Fitting a nanobody to a charged face of heterocyst ferredoxin

A surface rich in charged side chains is already well served by water, so a binder must pay for the water it displaces with close packing and well-placed polar partners. The site on heterocyst ferredoxin from Nostoc sp. posed this problem, mixing carboxylates and lysines with small hydrophobic side chains and exposed backbone. All structures and binding outcomes here were computed, not measured.

Target sequence: ASYQVRLINKKQDIDTTIEIDEETTILDGAEENGIELPFSCHSGSCSSCVGKVVEGEVDQSDQIFLDDEQMGKGFALLCVTYPRSNCTIKTHQEPYLA

Starting nanobody sequence: EVQLLESGGGEVQPGGSLRLSCAASGFTFSDYVMSWYRQAPGKQREWVSTIFTDGDTYYAESVKGRFTISRDNAKNTLYLQMSSLRAEDTAVYYCATNNYDRDTGTLRVAYYWGQGTLVTVKP

Predicted complex (target, then binder):
């Protein structure tokens, strides 16, 4: 199945809805649609690609960097995050992890 | 057990205002992302607004500028201030909070739900 994924970030002038297949990561889906998002490792072991899930459901079972508190606050590593519903994601959230 | 109880719904004329409340218990309210959803008769449930633990807020385009989400962590209460109400805002409004399942890696913004409060905007 494919889902409508809205990517937002005011400072980066991003507010775009793209279609991403359930087996494609948010990062890869954005790249395929010409939207450049930050990344480093591509493997879920660093925080460069982190975003916040505003609405919807996602799967990031492969991530190994975020702790339980950060995930409970809505953070997701977009390089290993797959959509599981229509969702809205705020991008470029690494500065807010602290 | 997680409990969410909405209140404040009622009948209102177009252009009117209502304030919805959601009393939360059974979890540490200040640690969770909170959301409002609504479901009109014969339609699927739709997202309205989300407020994060740091106070950051987001709105569906259909309500932006008319609705304000807020939270009072000392009172374990989520609010939705609705103004400039229209007939299309008629729906049952639900309070929701997220869940992260460590075993499956799933993050779902609206996992726990209240029973809802009905808002009717008369034509």
């Amino acid at each position: 199945a494919s889902y409508q994924v809205r990517l937002i970030n005011k400072k980066q002038d991003i507010d775009t809805t793209i279609e991403i297949d359930e087996e494609t990561t948010i990062l890869d889906g954005a790249e395929e649609n010409g939207i450049e998002l930050p990344f480093s490792c591509h493997s879920g072991s660093c925080s460069s690609c982190v975003g916040k899930v505003v609405e919807g459901e996602v799967d990031q079972s492969d991530q190994i960097f975020l702790d339980d508190e950060q995930m409970g606050k809505g953070f997701a590593l977009l390089c290993v995050t797959y959509p599981r519903s229509n969702c809205t994601i705020k991008t470029h959230q690494e500065p807010y992890l602290a | 057990e997680v409990q969410l109880l909405e209140s404040g719904g009622g009948e209102v004329q177009p252009g009117g205002s209502l304030r919805l409340s959601c009393a939360a218990s059974g979890f540490t309210f200040s640690d969770y992302v909170m959301s409002w959803y609504r479901q009109a008769p014969g339609k699927q449930r739709e997202w309205v607004s989300t407020i994060f633990t740091d106070g950051d807020t987001y709105y569906a385009e259909s309500v932006k500028g008319r609705f304000t989400i807020s939270r009072d962590n000392a009172k374990n209460t989520l609010y939705l201030q609705m103004s400039s109400l229209r007939a299309e805002d008629t729906a049952v409004y639900y309070c929701a909070t997220n869940n992260y399942d460590r075993d499956t890696g799933t993050l779902r913004v609206a996992y726990y739900w209240g029973q809802g409060t009905l808002v009717t905007v008369k034509p």

Residues are numbered sequentially along each chain, not by an antibody scheme. In the starting model, the binder's third binding loop, CDR3, ran along target residues Val53 to Gln60 and hydrogen-bonded to their backbone. CDR2 faced target Lys52, Val54 and Lys90, while CDR1 touched target Lys73. Each mutant was made from the best design so far and compared with it.

The first mutant combined Arg102→Asn and Leu107→Asp in CDR3 and was predicted to bind about as tightly as the starting design. Position 102 lost its salt bridge to target Asp68. Leu107 had rested on target Val53, Val58 and Gly74, whereas the aspartate met target Ser61. The binder shifted, gaining CDR1 contacts and losing CDR2 contacts, which may have balanced out. Neither mutation was kept.

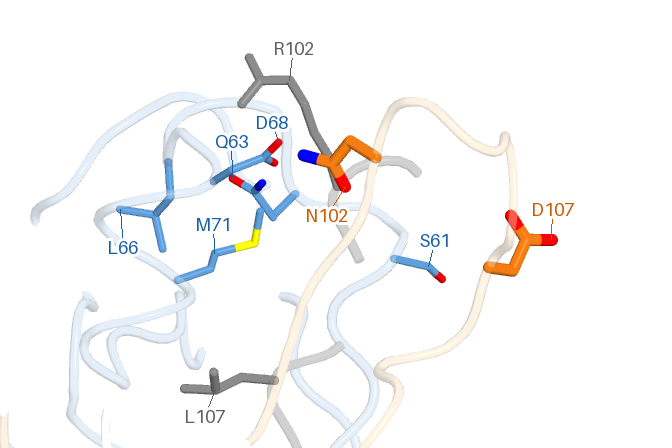
Arg102→Asn and Leu107→Asp near target Ser61, Gln63 and Asp68, with the old binder laid onto the new pose, old side chains in gray, new ones in orange and target residues in blue. The close-ups each come from a single predicted structure, whose polar contacts are dashed; some don't hold up in repeat predictions, and the text doesn't count them.

Carrying Arg108→Tyr in CDR3, the binder formed a modelled interaction that roughly matched that of the starting design. Arginine had both lain against target Glu57 and formed a salt bridge with it, and tyrosine kept only the packing. Exposed salt bridges often earn little because water solvates both partners well, which may have applied here. Arg108 stayed.

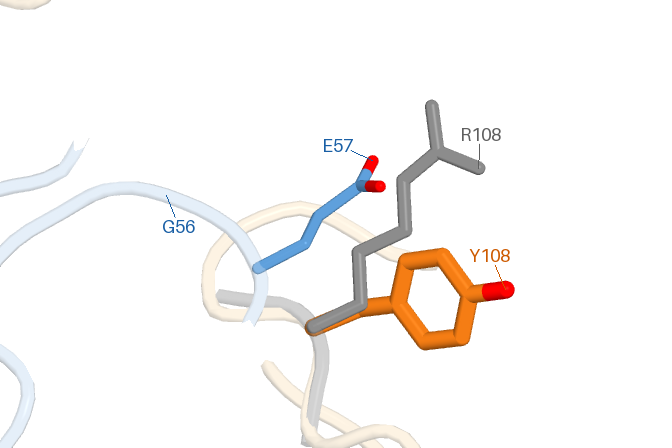
Arg108→Tyr beside target Gly56 and Glu57.

For Arg102→Ser with Val109→Ile, both in CDR3, the predicted consequence was a gain in binding. Ser102 gave up the salt bridge to target Asp68 and found no lasting partner. Ile109, like valine, lay against target Val53, Val54 and Glu55 and made a backbone hydrogen bond to target Gly56. Its extra carbon may have filled that space better, although this pair alone could not assign the credit. Both mutations were carried forward.

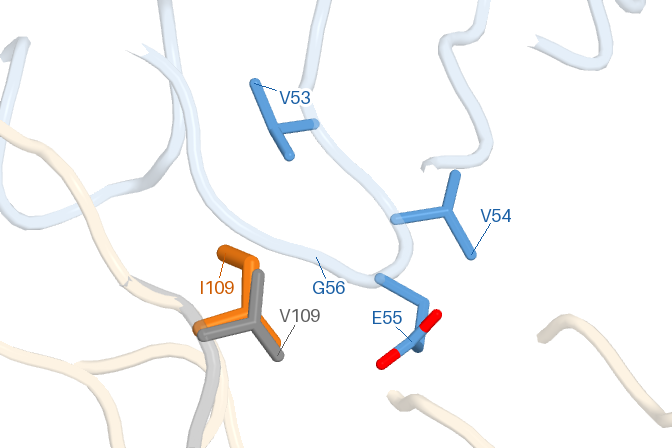
Val109→Ile with target Val53, Val54, Glu55 and Gly56.

Taken alone, Thr106→Ile was predicted to make binding slightly tighter than in the best design so far. At this CDR3 position, threonine had touched target Glu57, and isoleucine reached target Asp59 as well. Even acidic residues have carbon atoms for a nonpolar neighbor to lean on, a plausible source of the small gain. Ile106 was kept.

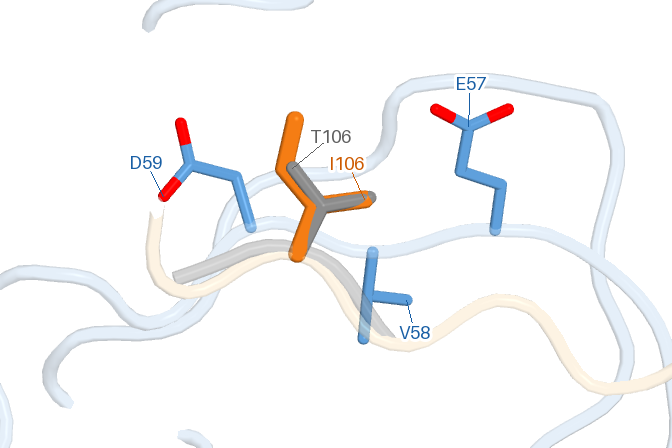
Thr106→Ile alongside target Glu57, Val58 and Asp59.

With Tyr32→Arg in CDR1, the binder formed a stronger computed interaction. Both side chains only grazed target Gly72, so direct contacts did not explain the result. Added positive charge might suit an acidic target at longer range, but that remained a conjecture. Arg32 joined the best design so far.

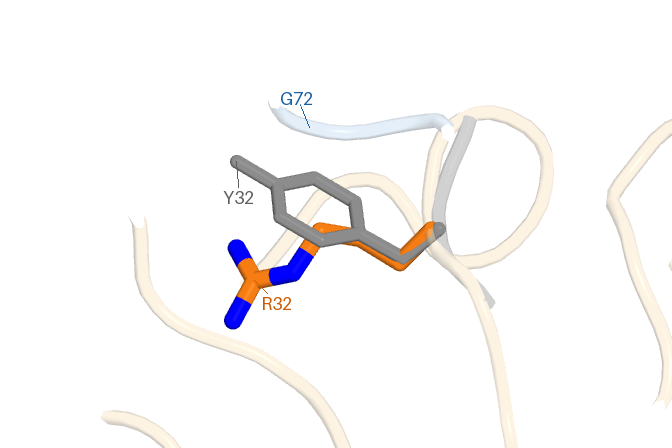
Tyr32→Arg near target Gly72.

The predicted effect of Ile109→Glu in CDR3 was a large loss of binding. Isoleucine had fitted against target Val53, Val54 and Glu55, while the mutant could not be placed reliably enough to read its contacts. A carboxylate here would probably have to shed water beside valines and another negative charge, a costly arrangement. Ile109 was retained.

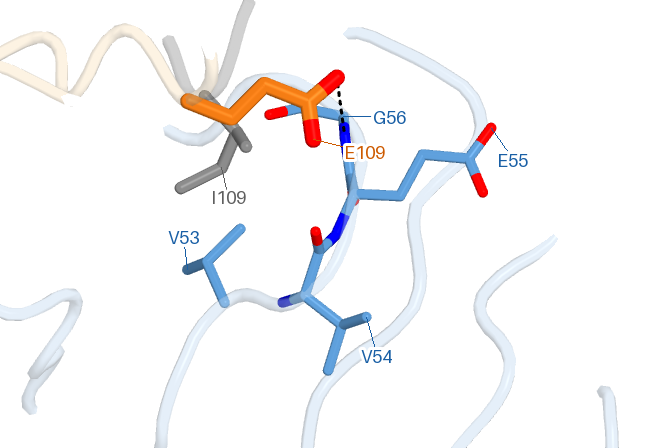
Ile109→Glu with target Val53, Val54, Glu55 and Gly56.

The Thr104→His variant was expected to bind about as tightly as the best design so far. This CDR3 threonine had only brushed target Asp59 and Ser61, and histidine made no persistent contact. Other contacts came and went, including the loss of binder Arg108's salt bridge to target Glu57. Position 104 seemed to contribute little, and threonine stayed.

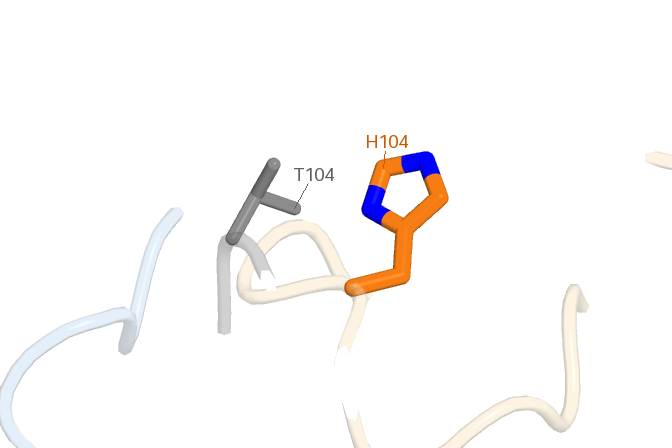
Thr104→His, with the old binder laid onto the new pose and no target residue close enough to draw.

Carrying Leu107→Gly in CDR3, the binder roughly matched the best design so far in predicted strength. Leucine's packing on target Val53, Val58 and Gly74 disappeared, along with its backbone hydrogen bond, and glycine merely skimmed target Val58 and Gln60. New hydrogen bonds from binder Val33 to target Gly72 and from binder Asn98 to target Met71 may have compensated. A residue that looks well packed is not necessarily indispensable. The mutation was not adopted.

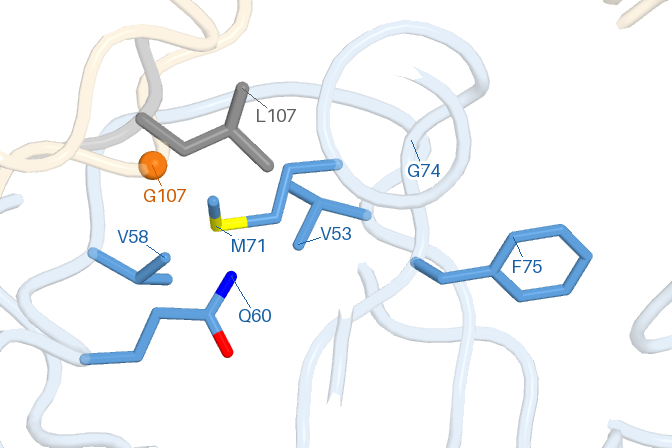
Leu107→Gly among target Val53, Val58, Gln60 and Gly74.

For Asp31→Ser in CDR1, the computed consequence for binding was essentially no difference. Serine removed a negative charge near target Glu69 and lightly touched that residue and target Gly72 and Lys73. Elsewhere, binder Asp54 lost its salt bridge to target Lys52. Either the repulsion had been mild or its relief was offset, and Asp31 remained.

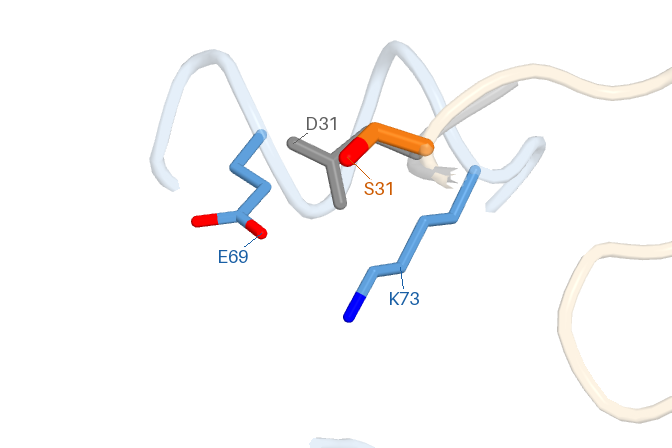
Asp31→Ser near target Glu69 and Lys73.

Taken together, Val33→Tyr in CDR1 and Thr50→Phe in CDR2 were predicted to make binding far weaker. Val33 had rested on target Lys73, and Thr50 had both touched target Val54 and hydrogen-bonded to its backbone. No dependable binding arrangement emerged for the mutant. Phenylalanine lacks threonine's hydroxyl, and either ring may have crowded the interface, but the blame could not be divided. Both were discarded.

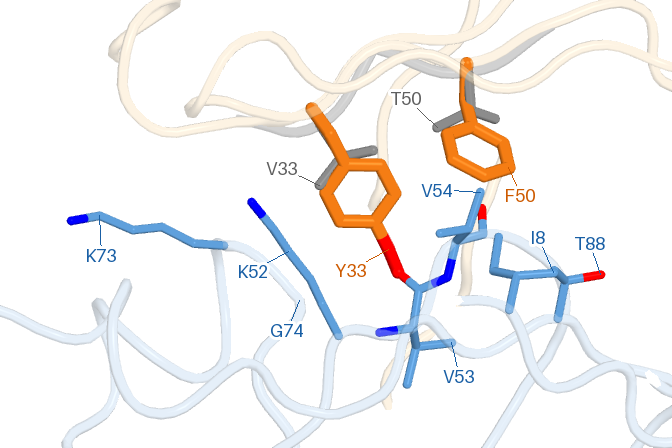
Val33→Tyr and Thr50→Phe near target Val53, Val54 and Lys73, with the old binder laid onto the new pose.

With Ile106→Leu in CDR3, the modelled interaction was weaker than that of the best design so far. Leucine kept the contact with target Asp59 but lost the one with target Glu57, and new contacts from binder Tyr100 did not make up the difference. Although the two side chains are isomers, isoleucine branches closer to the backbone, which may have helped it span both target residues. Ile106 stayed.

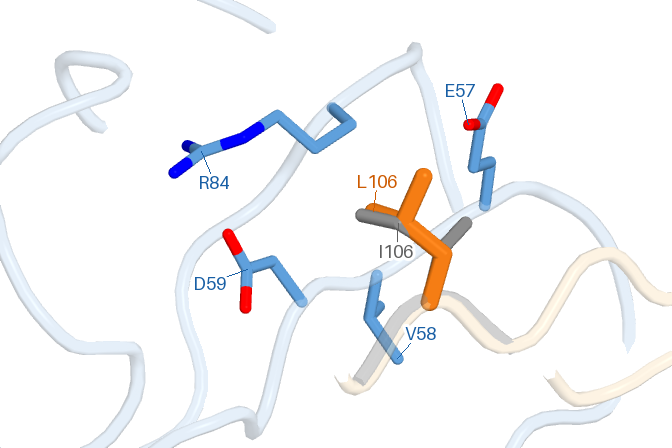
Ile106→Leu with target Glu57, Val58, Asp59 and Arg84.

The pairing of Thr50→Met and Phe52→Glu in CDR2 brought a large loss in predicted binding. Methionine still touched target Val54 but lost the hydrogen bond to its backbone. Glutamate formed salt bridges with target Lys52 and Lys90, while giving up the ring's packing on target Val53 and Val54. Binder Asp54 also lost its own bridge to target Lys52. The new charge pairs apparently could not repay these losses, though neither mutation was tested separately. Both were dropped.

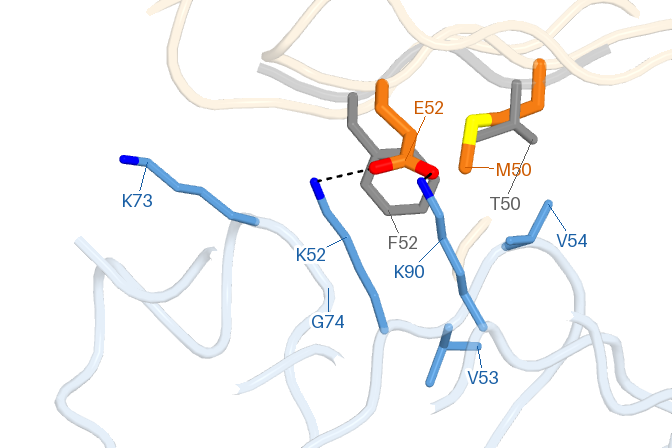
Thr50→Met and Phe52→Glu facing target Lys52, Val53, Val54 and Lys90.

On its own, Ile109→Ala in CDR3 was expected to loosen binding. Alanine preserved the backbone hydrogen bond to target Gly56 and the contact with target Glu55, but no longer reached target Val53 or Val54. This suggested that nonpolar bulk mattered here in addition to backbone pairing. The mutation was set aside.

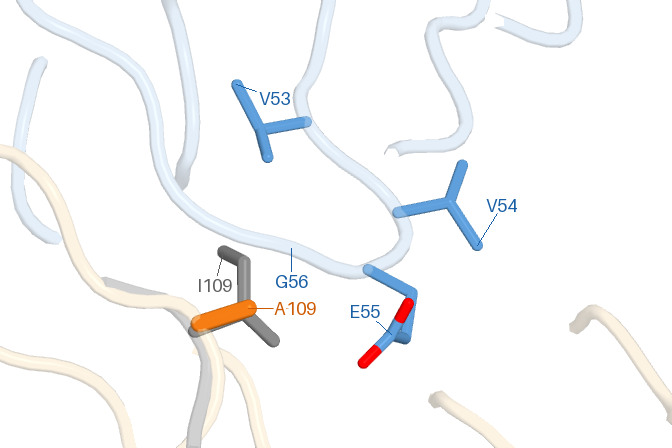
Ile109→Ala with target Val53, Val54, Glu55 and Gly56.

Carrying Ile109→Val, the binder formed a weaker predicted interaction than the best design so far. Valine touched the same target residues, but binder Thr50 lost its packing on target Val54, as did binder Leu107 on target Val58. Because Ser102 was still present, this reversal isolated position 109 and supported a role for isoleucine in the earlier paired gain, perhaps through a snugger fit. Ile109 was kept.

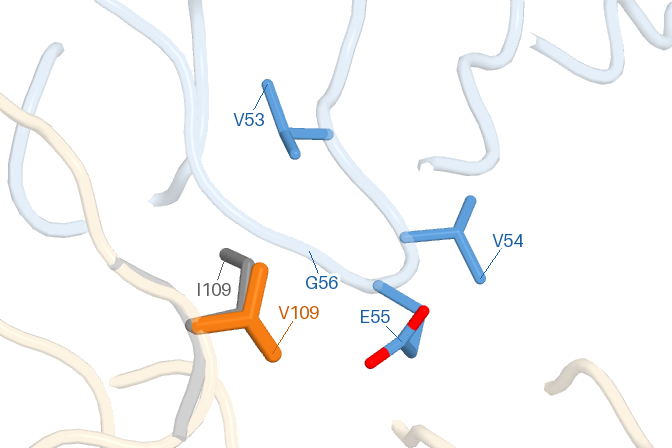
Ile109→Val with target Val53, Val54, Glu55 and Gly56.

For Ile106→Thr with Leu107→Ile in CDR3, the computed result was a loss of binding. Thr106 held on to neither Glu57 nor Asp59 of the target. Ile107 met target Met71 in place of leucine's partners and lacked the backbone hydrogen bond to target Val58. This stretch of the loop appeared to have slipped off the target strand, though the pair did not reveal which mutation was responsible. Neither was retained.

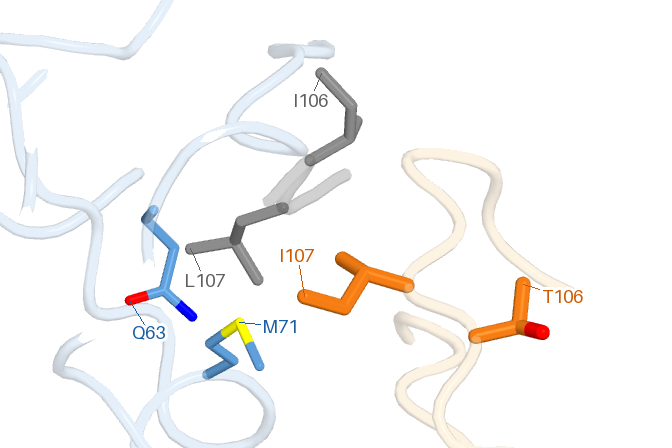
Ile106→Thr and Leu107→Ile with target Gln63 and Met71, the old binder laid onto the new pose.

The Tyr100→Trp variant was predicted to bind less tightly than the best design so far. The larger CDR3 ring kept tyrosine's contact with target Met71, added packing on target Asp68 and Gly72, and hydrogen-bonded to that aspartate. These contacts did not explain the loss, a reminder that a busier interface need not be a better one. Tyr100 stayed.

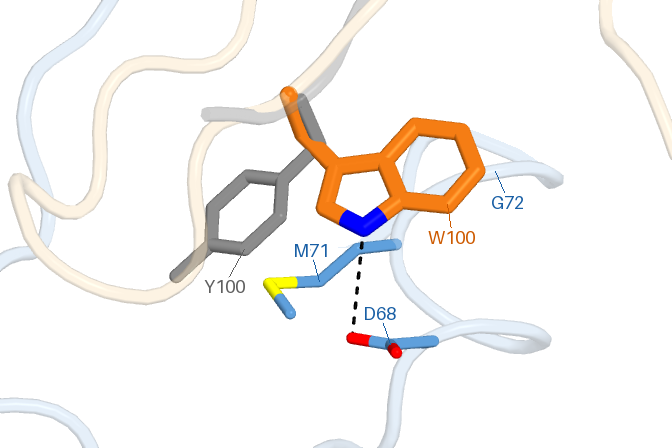
Tyr100→Trp beside target Asp68, Met71 and Gly72.

With Ile106→Thr alone, the modelled interaction was slightly weaker. Threonine touched target Glu57 but no longer target Asp59, mirroring the earlier small gain from isoleucine. The loss was milder than when Leu107→Ile accompanied it, suggesting that the latter mutation had added a cost in that pair. Ile106 remained.

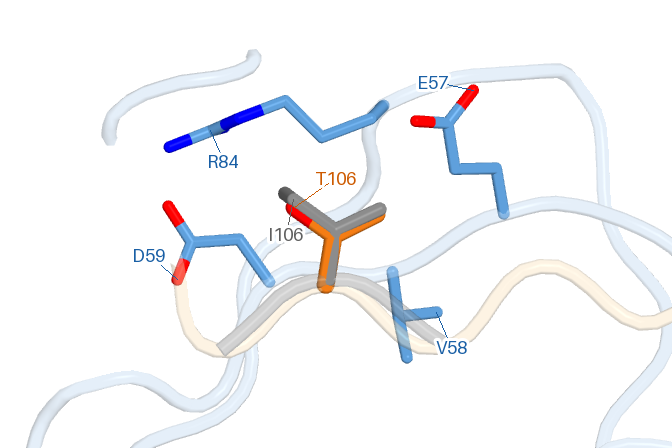
Ile106→Thr with target Glu57, Val58, Asp59 and Arg84.

The predicted consequence of Tyr58→Val in CDR2 was a gain in binding. Tyrosine had lain against target Ile8, Val54 and Lys90 and hydrogen-bonded to the lysine. Valine kept only the contacts with target Ile8 and Val54. A compact nonpolar side chain may have fitted this patch more easily, while target Lys90 still had a salt-bridge partner in binder Asp56. The mutation was adopted.

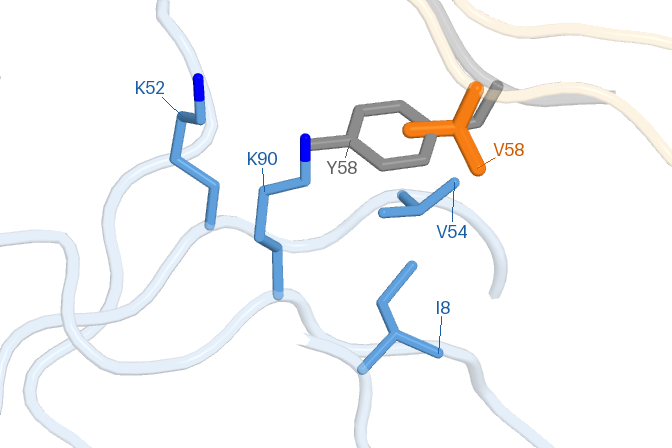
Tyr58→Val among target Ile8, Lys52, Val54 and Lys90.

The best design overall carried Tyr32→Arg, Tyr58→Val, Arg102→Ser, Thr106→Ile and Val109→Ile. It was predicted to bind far better than the starting nanobody, and its interface was modelled with confidence.

Final nanobody sequence: EVQLLESGGGEVQPGGSLRLSCAASGFTFSDRVMSWYRQAPGKQREWVSTIFTDGDTVYAESVKGRFTISRDNAKNTLYLQMSSLRAEDTAVYYCATNNYDSDTGILRIAYYWGQGTLVTVKP

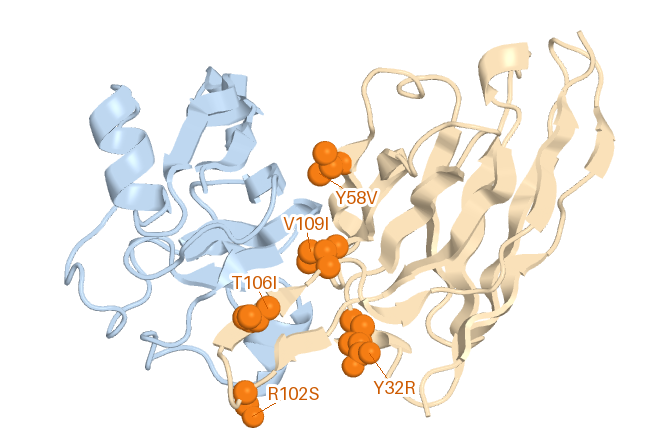
The whole final complex, with the target in pale blue, the binder in pale orange and side chains that differ from the start as orange spheres.

The predictions favored a binder that paired its CDR3 backbone with target Gly56, Val58 and Gln60 and covered the neighboring surface with nonpolar side chains of suitable size. Binder position 109, over target Val53, Val54 and Glu55, preferred isoleucine to valine, alanine and especially glutamate. Position 106 preferred isoleucine slightly to threonine and plainly to leucine, and binder position 58 preferred compact valine to tyrosine. Arginine was favored at 32 and tyrosine over tryptophan at 100, for reasons the contacts left open. The single mutations tried at 31, 104, 107 and 108 made little difference.

The predictions also favored leaving binder Val33, the hydrogen-bonding Thr50 and the aromatic Phe52 in place, although that evidence came only from paired mutations. Beside them, binder Asp54 and Asp56 supplied charged partners for the target's lysines. The changes to avoid were those that shrank position 109, put large rings at 33 and 50 together, or traded nonpolar cover over target Val53 and Val54 for a negative charge.